# A nanobody against a YbjN domain-containing protein

The target was a YbjN domain-containing protein from Abyssibacter, and the sequence used may represent just one domain. The site combined strands bearing aromatic, aliphatic and acidic side chains with loops rich in aspartate and glutamate.

Target sequence: MGLHVTGLRLLAGLLLITAPLTAVASKQCTDTFYFTHQADLSAALEQRGIPHELDEDGDYELSIDGHVTYLIISKRALTLYGAWTGSDVGLEEMNQWNLEYRFSRAYIDEDGDPVLESDLDFEGGVCFSTITTFIETYEGSLEDFVDLISN

Starting nanobody: QVQLQESGGGLVQPGGSLTLSCAASGYTFIKYRNGWFRQAPGKENEGVAAISSGGKSTTYADSVKGRFTISRDNAKDTVYLRMNSLKPEDTAIYYCASQRPIPRDGVRYDYWGQGTQVTVSS

Folding the sequences together gives this model.
């Protein structure tokens, strides 16, 4: 519900009890998503041109620039997650990432592999554009992260 | 549908050995961290052993260190608990469980087996 973006609208009328100047429809989120409906995620992935398969857990296995990535649905969040075997990077590189980049986090997992992940909290509902922006942001982070772990 | 099926429990004398197996199906097993838990009569459920998704990291409860070994075979979607030098205190129902690498809110382990009884008695 919280429809909040105020458009700029021209109104004529002196002493009108209210006279907001509004432009037409700056966009407002017309639908909110809580991700009990996988079709909306499939649509966002298709809009980004991302190959994907839905697994038996109800999670998506994605291919982003040839890298396997998981899109995980939980009770209140979407998570994008990738892990890379065979890399020589360690905690110093992960800390450097976390100091220099926003919108993701990096760490070394229990198997010694670098991981890149990001969350979107949808507890209050999000727009479709929120979903596509979340995915697009991770795509950019993944590109930079792969450069980091490949050198 | 997800299933975790434990096997290998039974009756054994003190000092004996058993190996428990847990066969997983219906989900992508290799993504998951796995653990063994046990519940003795009148006691709370306790963690016994855990193994990372790639199998490179293991942890154990102090009460079983040096006696129990957890392992996994990702080609067979199976996790094992080798139990040596069994004591009467090890008598319990043993459960396997799987934890997604990205935990869901408020849930530590996503999937649980039905359990297998281990009884250590003369």
């Amino acid at each position: 519900m919280g429809l909040h973006v105020t458009g700029l609208r021209l109104l004529a009328g002196l002493l009108l009890i209210t006279a907001p100047l509004t432009a037409v429809a700056s966009k407002q989120c017309t639908d909110t998503f809580y991700f009990t409906h996988q079709a909306d995620l499939s649509a966002a992935l298709e809009q980004r041109g991302i190959p994907h398969e839905l697994d038996e857990d109800g999670d998506y296995e994605l291919s982003i620039d040839g890298h396997v990535t998981y899109l995980i649905i939980s009770k209140r969040a979407l998570t994008l997650y990738g892990a890379w075997t065979g890399s020589d990077v360690g905690l110093e590189e992960m800390n450097q990432w976390n100091l220099e980049y926003r919108f993701s986090r990096a760490y070394i997992d229990e198997d010694g592999d670098p991981v890149l992940e990001s969350d979107l909290d949808f507890e209050g509902g999000v727009c479709f554009s929120t979903i596509t922006t979340f995915i697009e942001t991770y795509e950019g982070s993944l590109e930079d992260f792969v450069d980091l772990i490949s050198n | 549908q997800v299933q975790l099926q434990e096997s290998g429990g039974g009756l054994v004398q003190p000092g004996g050995s058993l190996t428990l197996s847990c066969a997983a199906s219906g989900y992508t097993f290799i993504k998951y961290r796995n653990g063994w838990f046990r519940q003795a009569p009148g006691k709370e459920n306790e963690g016994v052993a855990a193994i990372s998704s790639g199998g490179k990291s293991t942890t154990y409860a102090d009460s079983v260190k040096g006696r129990f070994t957890i392992s996994r075979d990702n080609a067979k979607d199976t996790v094992y608990l080798r139990m040596n030098s069994l004591k009467p205190e090890d008598t319990a129902i043993y459960y396997c469980a799987s934890q997604r690498p990205i935990p869901r809110d408020g849930v530590r382990y996503d999937y649980w087996g039905q359990g297998t009884q281990v009884t250590v008695s003369s």

Residues are numbered sequentially along each chain, without an antibody numbering scheme. All structures and binding changes here were computed, and none was measured. Each mutant was compared with its parent, the best design up to that point.

At the start, the nanobody's CDR1 faced target D55, D57 and D59, its CDR2 gathered around target E110 and D111, and its CDR3 lay against target S74, T79 and Y81. Mutations always refer to the nanobody.

## The acidic loops around D57 and D111

R33→K, in CDR1, was predicted to leave binding essentially unchanged. Both side chains formed a salt bridge with target E110, suggesting that either positive group would serve. The parent was retained.

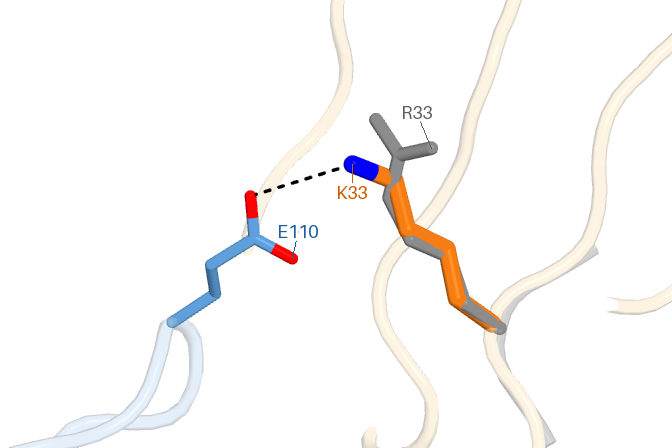
R33→K beside target E110, with the old side chain gray, the new one orange and target residues blue. Each close-up shows one of several predicted models, with close polar atoms joined by dashes; the description keeps to bonds found in a majority of the models.

G54→P, in CDR2, was predicted to diminish binding sharply. The glycine backbone had hydrogen-bonded to target D111, and the mutant could not be placed reliably. Proline lacks an amide hydrogen and restricts the backbone, either of which could have disrupted this loop.

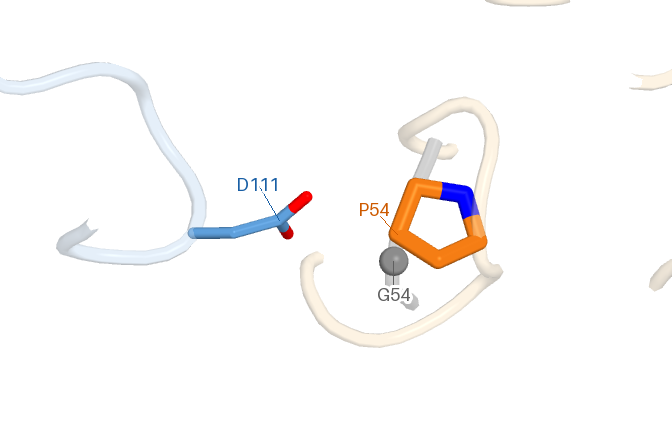
G54→P near target D111.

For S52→G, also in CDR2, the prediction was diminished binding. Serine had rested against target E110 and hydrogen-bonded to D111. The mutant's placement was uncertain, but removing the hydroxyl plausibly cost the loop an anchor.

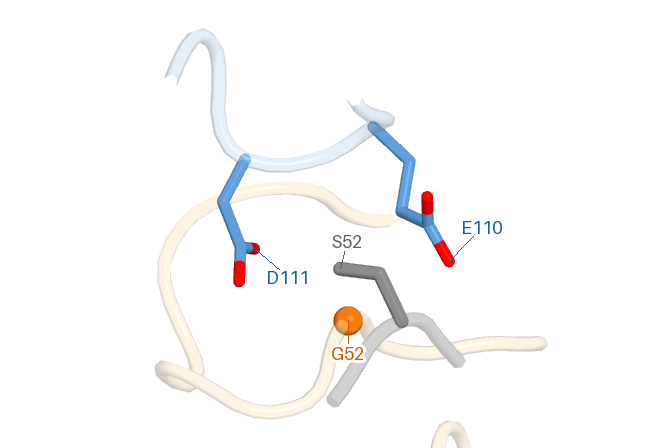
S52→G near target E110 and D111.

Y32→I/D105→T was predicted to diminish binding greatly. In CDR1, Y32 had lain against target D57 and hydrogen-bonded to it, while D105 in CDR3 only grazed target S74. No dependable complex emerged. The tyrosine seemed the likelier loss, though this pair could not establish that.

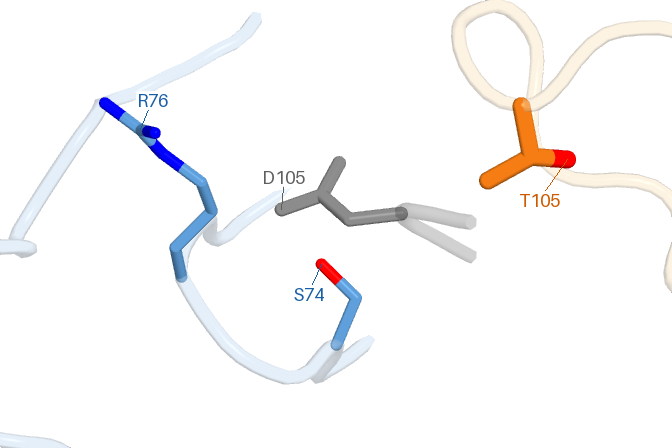
D105→T near target S74 and R76, with the mutant overlaid on the parent's pose.

G26→M/K31→N/G54→H/S57→R also brought a steep fall in predicted binding, with no trustworthy pose. Nanobody K31 had formed salt bridges with target D55, D57 and D59, which neutral asparagine could not reproduce. Nanobody G26, G54 and S57 had touched target E56, D111 and E110, respectively, the first only faintly. No single mutation could be blamed.

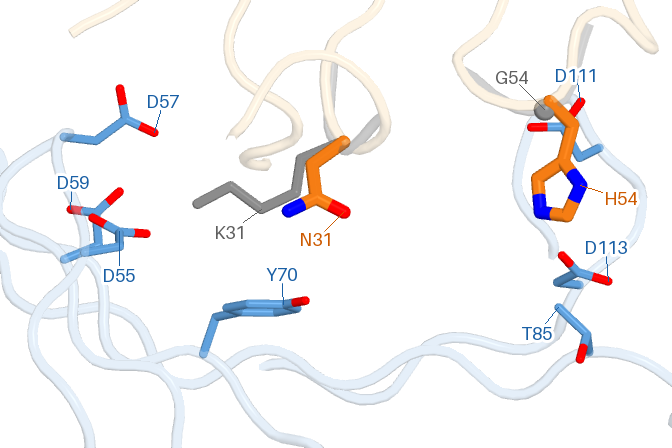
K31→N and G54→H overlaid on the parent's pose, among target residues including D55, D57, D59 and D111.

S52→R/G54→Y was predicted to diminish binding severely. Both original residues had hydrogen-bonded to target D111, and the mutant found no convincing placement. Arginine suits an acidic surface in principle, but these bulky replacements may have crowded the turn. The starting design remained the parent.

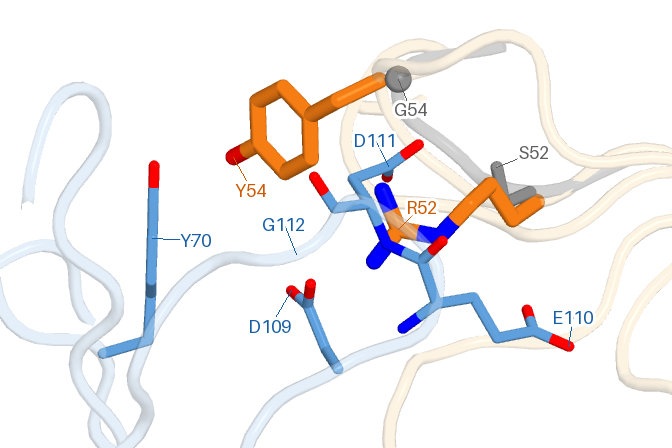
S52→R and G54→Y overlaid on the parent's pose, near target D109, E110 and D111.

## The edges of the acidic patches

Y27→M/K56→R was predicted to boost binding. In CDR1, Y27 had brushed target E56 and D57, and methionine brushed only D57. In CDR2, R56 kept lysine's contacts with target D111 and added a salt bridge to D113. Arginine's broad charged group may have reached that carboxylate more easily, although the mutations were not separated. Both were carried forward.

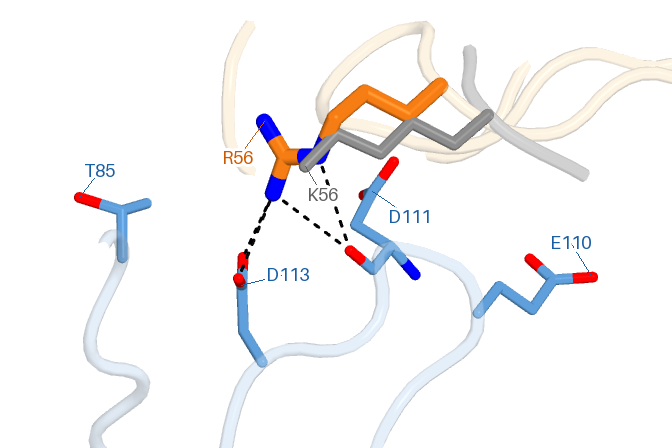
K56→R near target D111 and D113.

A further boost was predicted for G26→V/G54→K. V26 remained peripheral, just touching target E56. K54 preserved the backbone hydrogen bond to target D111, lay against T85 and D111, and formed salt bridges with D109 and D113. Position 54 thus had room for a long side chain, and a positive one plausibly suited its surroundings.

Elsewhere, nanobody M27 gained contacts with target E53, D55 and E56, while nanobody I102 lost its packing against target Y81. This double mutant became the parent.

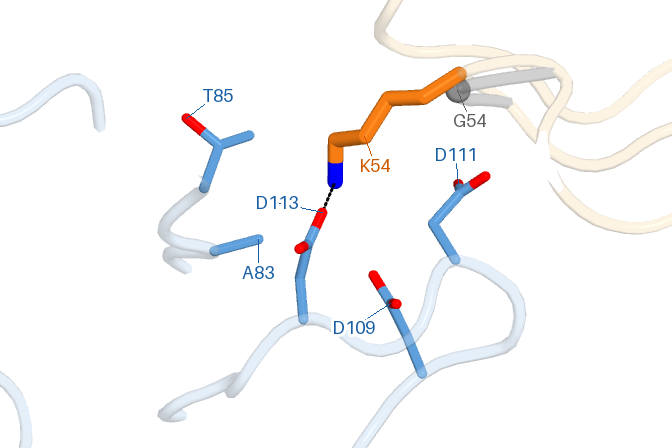
G54→K among target T85, D109, D111 and D113.

## CDR1 and the aspartate cluster

V26→I/K31→L/R56→K/D105→L was predicted to diminish binding greatly. L31 lay against target Y70 and Y81, but the salt bridges to D55, D57 and D59 were gone. I26 and L105 made no lasting contact, whereas their predecessors had touched target E56 and K75. K56 retained arginine's contacts, including the D113 bridge, so that bridge did not require arginine. The lost charge at position 31 was the likeliest cause.

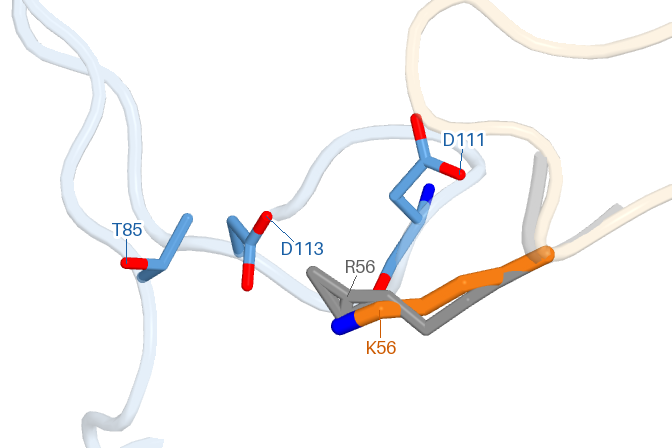
R56→K near target T85, D111 and D113.

Y32→I alone produced a large drop in predicted binding. Tyrosine's hydrogen bond to target D57 disappeared, and isoleucine made no persistent contact. Nanobody M27 also lost its hold on target E53, D55 and E56, hinting that the tyrosine helped position CDR1. This mutation could have accounted for the earlier Y32→I/D105→T result. The parent stayed in place.

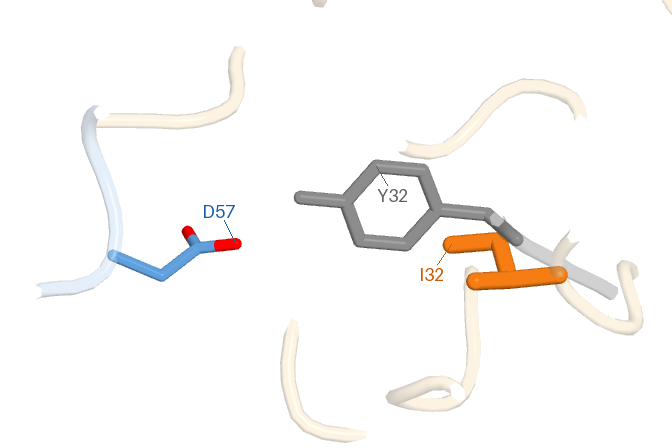
Y32→I beside target D57.

## CDR3, the strands and the flanking loops

V26→L/R33→K/P101→V/P103→G was predicted to boost binding. L26 skimmed target E56 and D57, and K33 kept the E110 salt bridge. In CDR3, P101 had packed against target Y81, whereas valine only grazed Y81 and Y107. G103 lightly touched target I72, T79 and E117, where proline had made no stable contact.

Nanobody T28 gained hydrogen bonds to target E56 and D57 as M27 lost contacts. Removing the prolines may have let CDR3 settle differently, but the contacts did not single out a cause. All four mutations entered the parent.

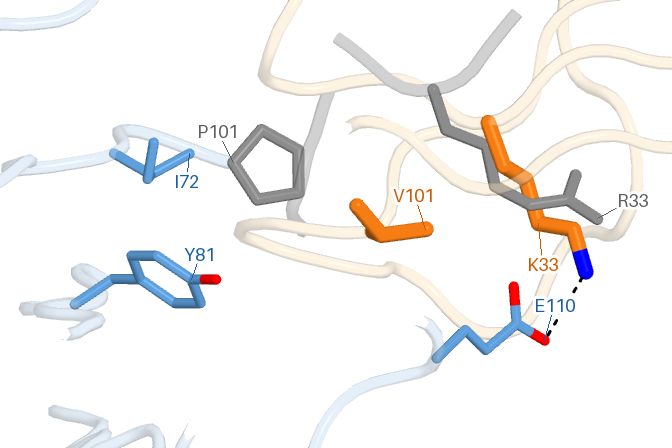
R33→K and P101→V with target I72, Y81 and E110.

With Y32→I/S52→E, predicted binding diminished sharply and no reliable pose remained. The mutations removed the side chains that had hydrogen-bonded to target D57 and D111. Glutamate might also have been repelled by E110 and D111, but Y32→I had been damaging enough alone to obscure its effect.

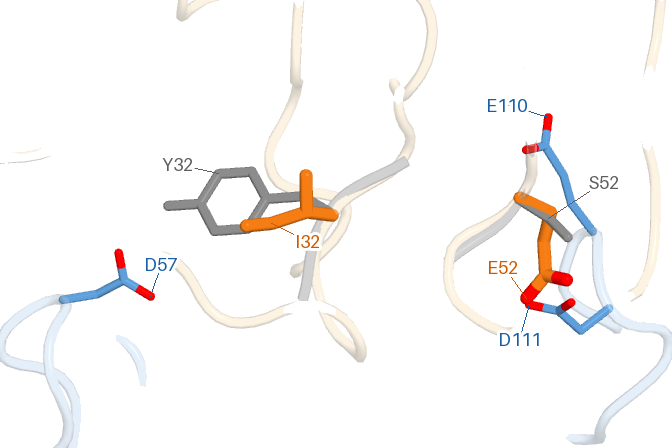
S52→E and Y32→I overlaid on the parent's pose, near target D57, E110 and D111.

K54→F was predicted to diminish binding. Phenylalanine kept the backbone hydrogen bond and packing with target D111 but lost the salt bridges to D109 and D113. The ring evidently fitted, so lysine's advantage probably lay in its charge. K54 was kept.

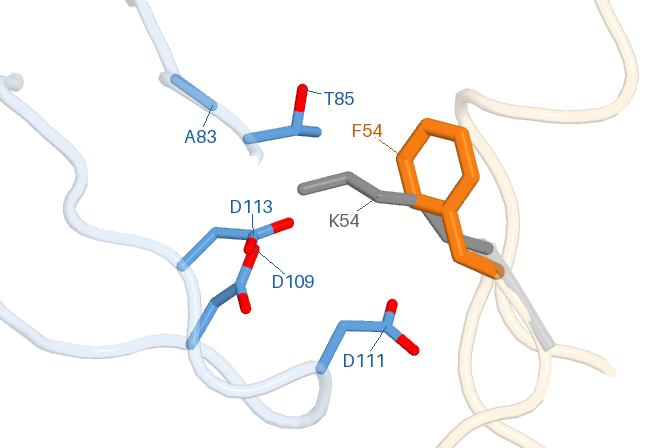
K54→F among target D109, D111 and D113.

I102→M, in CDR3, gave a predicted boost. In the parent, isoleucine packed against target Y70, I72 and Y81, and methionine covered the same residues. Nearby, nanobody G103 gained a backbone hydrogen bond to target E117 and R104 a salt bridge to E110, while K33 lost some packing against E110. The flexible, unbranched side chain may have let the loop seat better on this hydrophobic patch. This mutant became the parent.

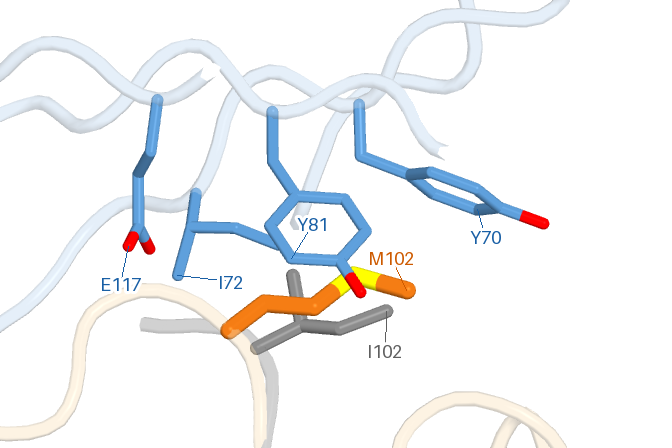
I102→M with target Y70, I72, Y81 and E117.

L26→W/K31→L/Y32→E/S52→T was predicted to diminish binding heavily. W26 made closer contact with target E56, and T52 kept serine's contacts with E110 and D111. However, L31 again gave up the aspartate salt bridges while lying against target Y70 and Y81, and E32 lost tyrosine's grip on D57. Removing a positive charge and adding a negative one beside this acidic cluster probably dominated, and the mutant was set aside.

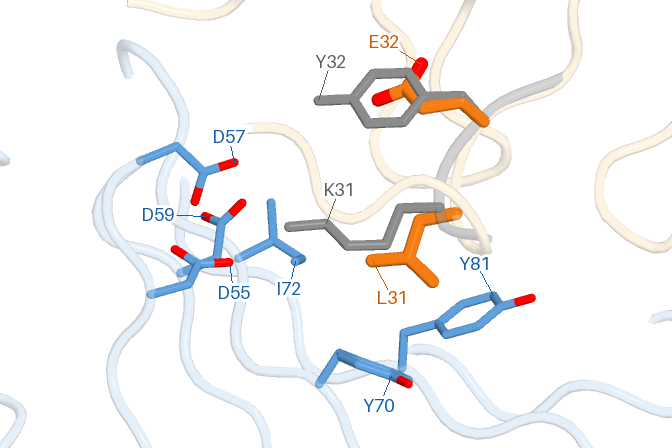
K31→L and Y32→E near target D55, D57, D59, Y70 and Y81.

M27→N made no appreciable difference to predicted binding. Both residues only skirted target E56 and D57. Nanobody Y32 lost its contacts with D57, and K31 its packing against Y70, so the contacts did not explain the steady outcome. They also cautioned against attributing tyrosine's value solely to its hydrogen bond. The parent was retained.

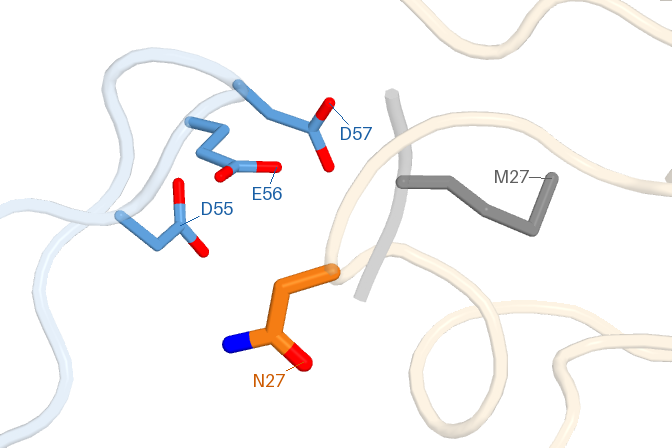
M27→N near target D55, E56 and D57.

## The whole interface

The best design was the parent produced by I102→M. It carried G26→L/Y27→M/R33→K/G54→K/K56→R/P101→V/I102→M/P103→G, had a confidently modelled interface, and was predicted to bind far better than the start.

Final nanobody: QVQLQESGGGLVQPGGSLTLSCAASLMTFIKYKNGWFRQAPGKENEGVAAISSKGRSTTYADSVKGRFTISRDNAKDTVYLRMNSLKPEDTAIYYCASQRVMGRDGVRYDYWGQGTQVTVSS

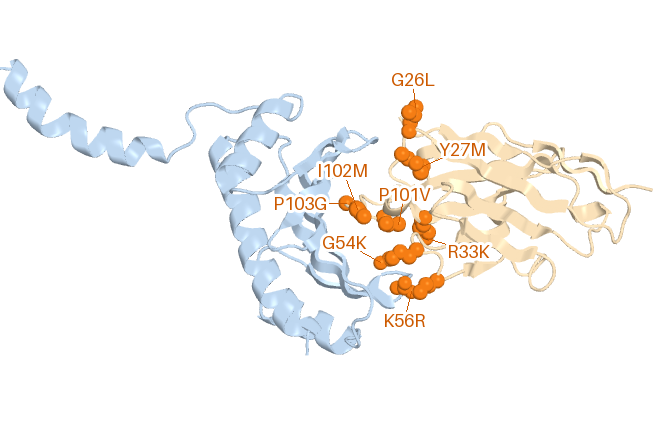
The final complex, with the target pale blue, the nanobody pale orange and side chains that differ from the start as orange spheres.

The predictions favored positive charge and hydrogen-bond donors at both acidic patches. Facing target D55, D57 and D59, they favored lysine at nanobody position 31 and tyrosine at 32. Around target D109 to D113, they favored a small hydroxyl side chain at 52, lysine at 54, a basic residue at 56 (arginine in the best design), and a CDR2 backbone able to bond to D111. Either lysine or arginine served at 33, opposite target E110.

Between the patches, target Y70, I72 and Y81 favored a flexible hydrophobic methionine at nanobody position 102, with neighboring G103 and R104 reaching target E117 and E110. Nanobody positions 26 and 27 appeared more permissive. The predictions argued against isoleucine at 32, glycine at 52, and proline or phenylalanine in place of lysine at 54. From combined mutants only, they also argued against losing the charge at 31 or placing acidic side chains opposite the target's carboxylates.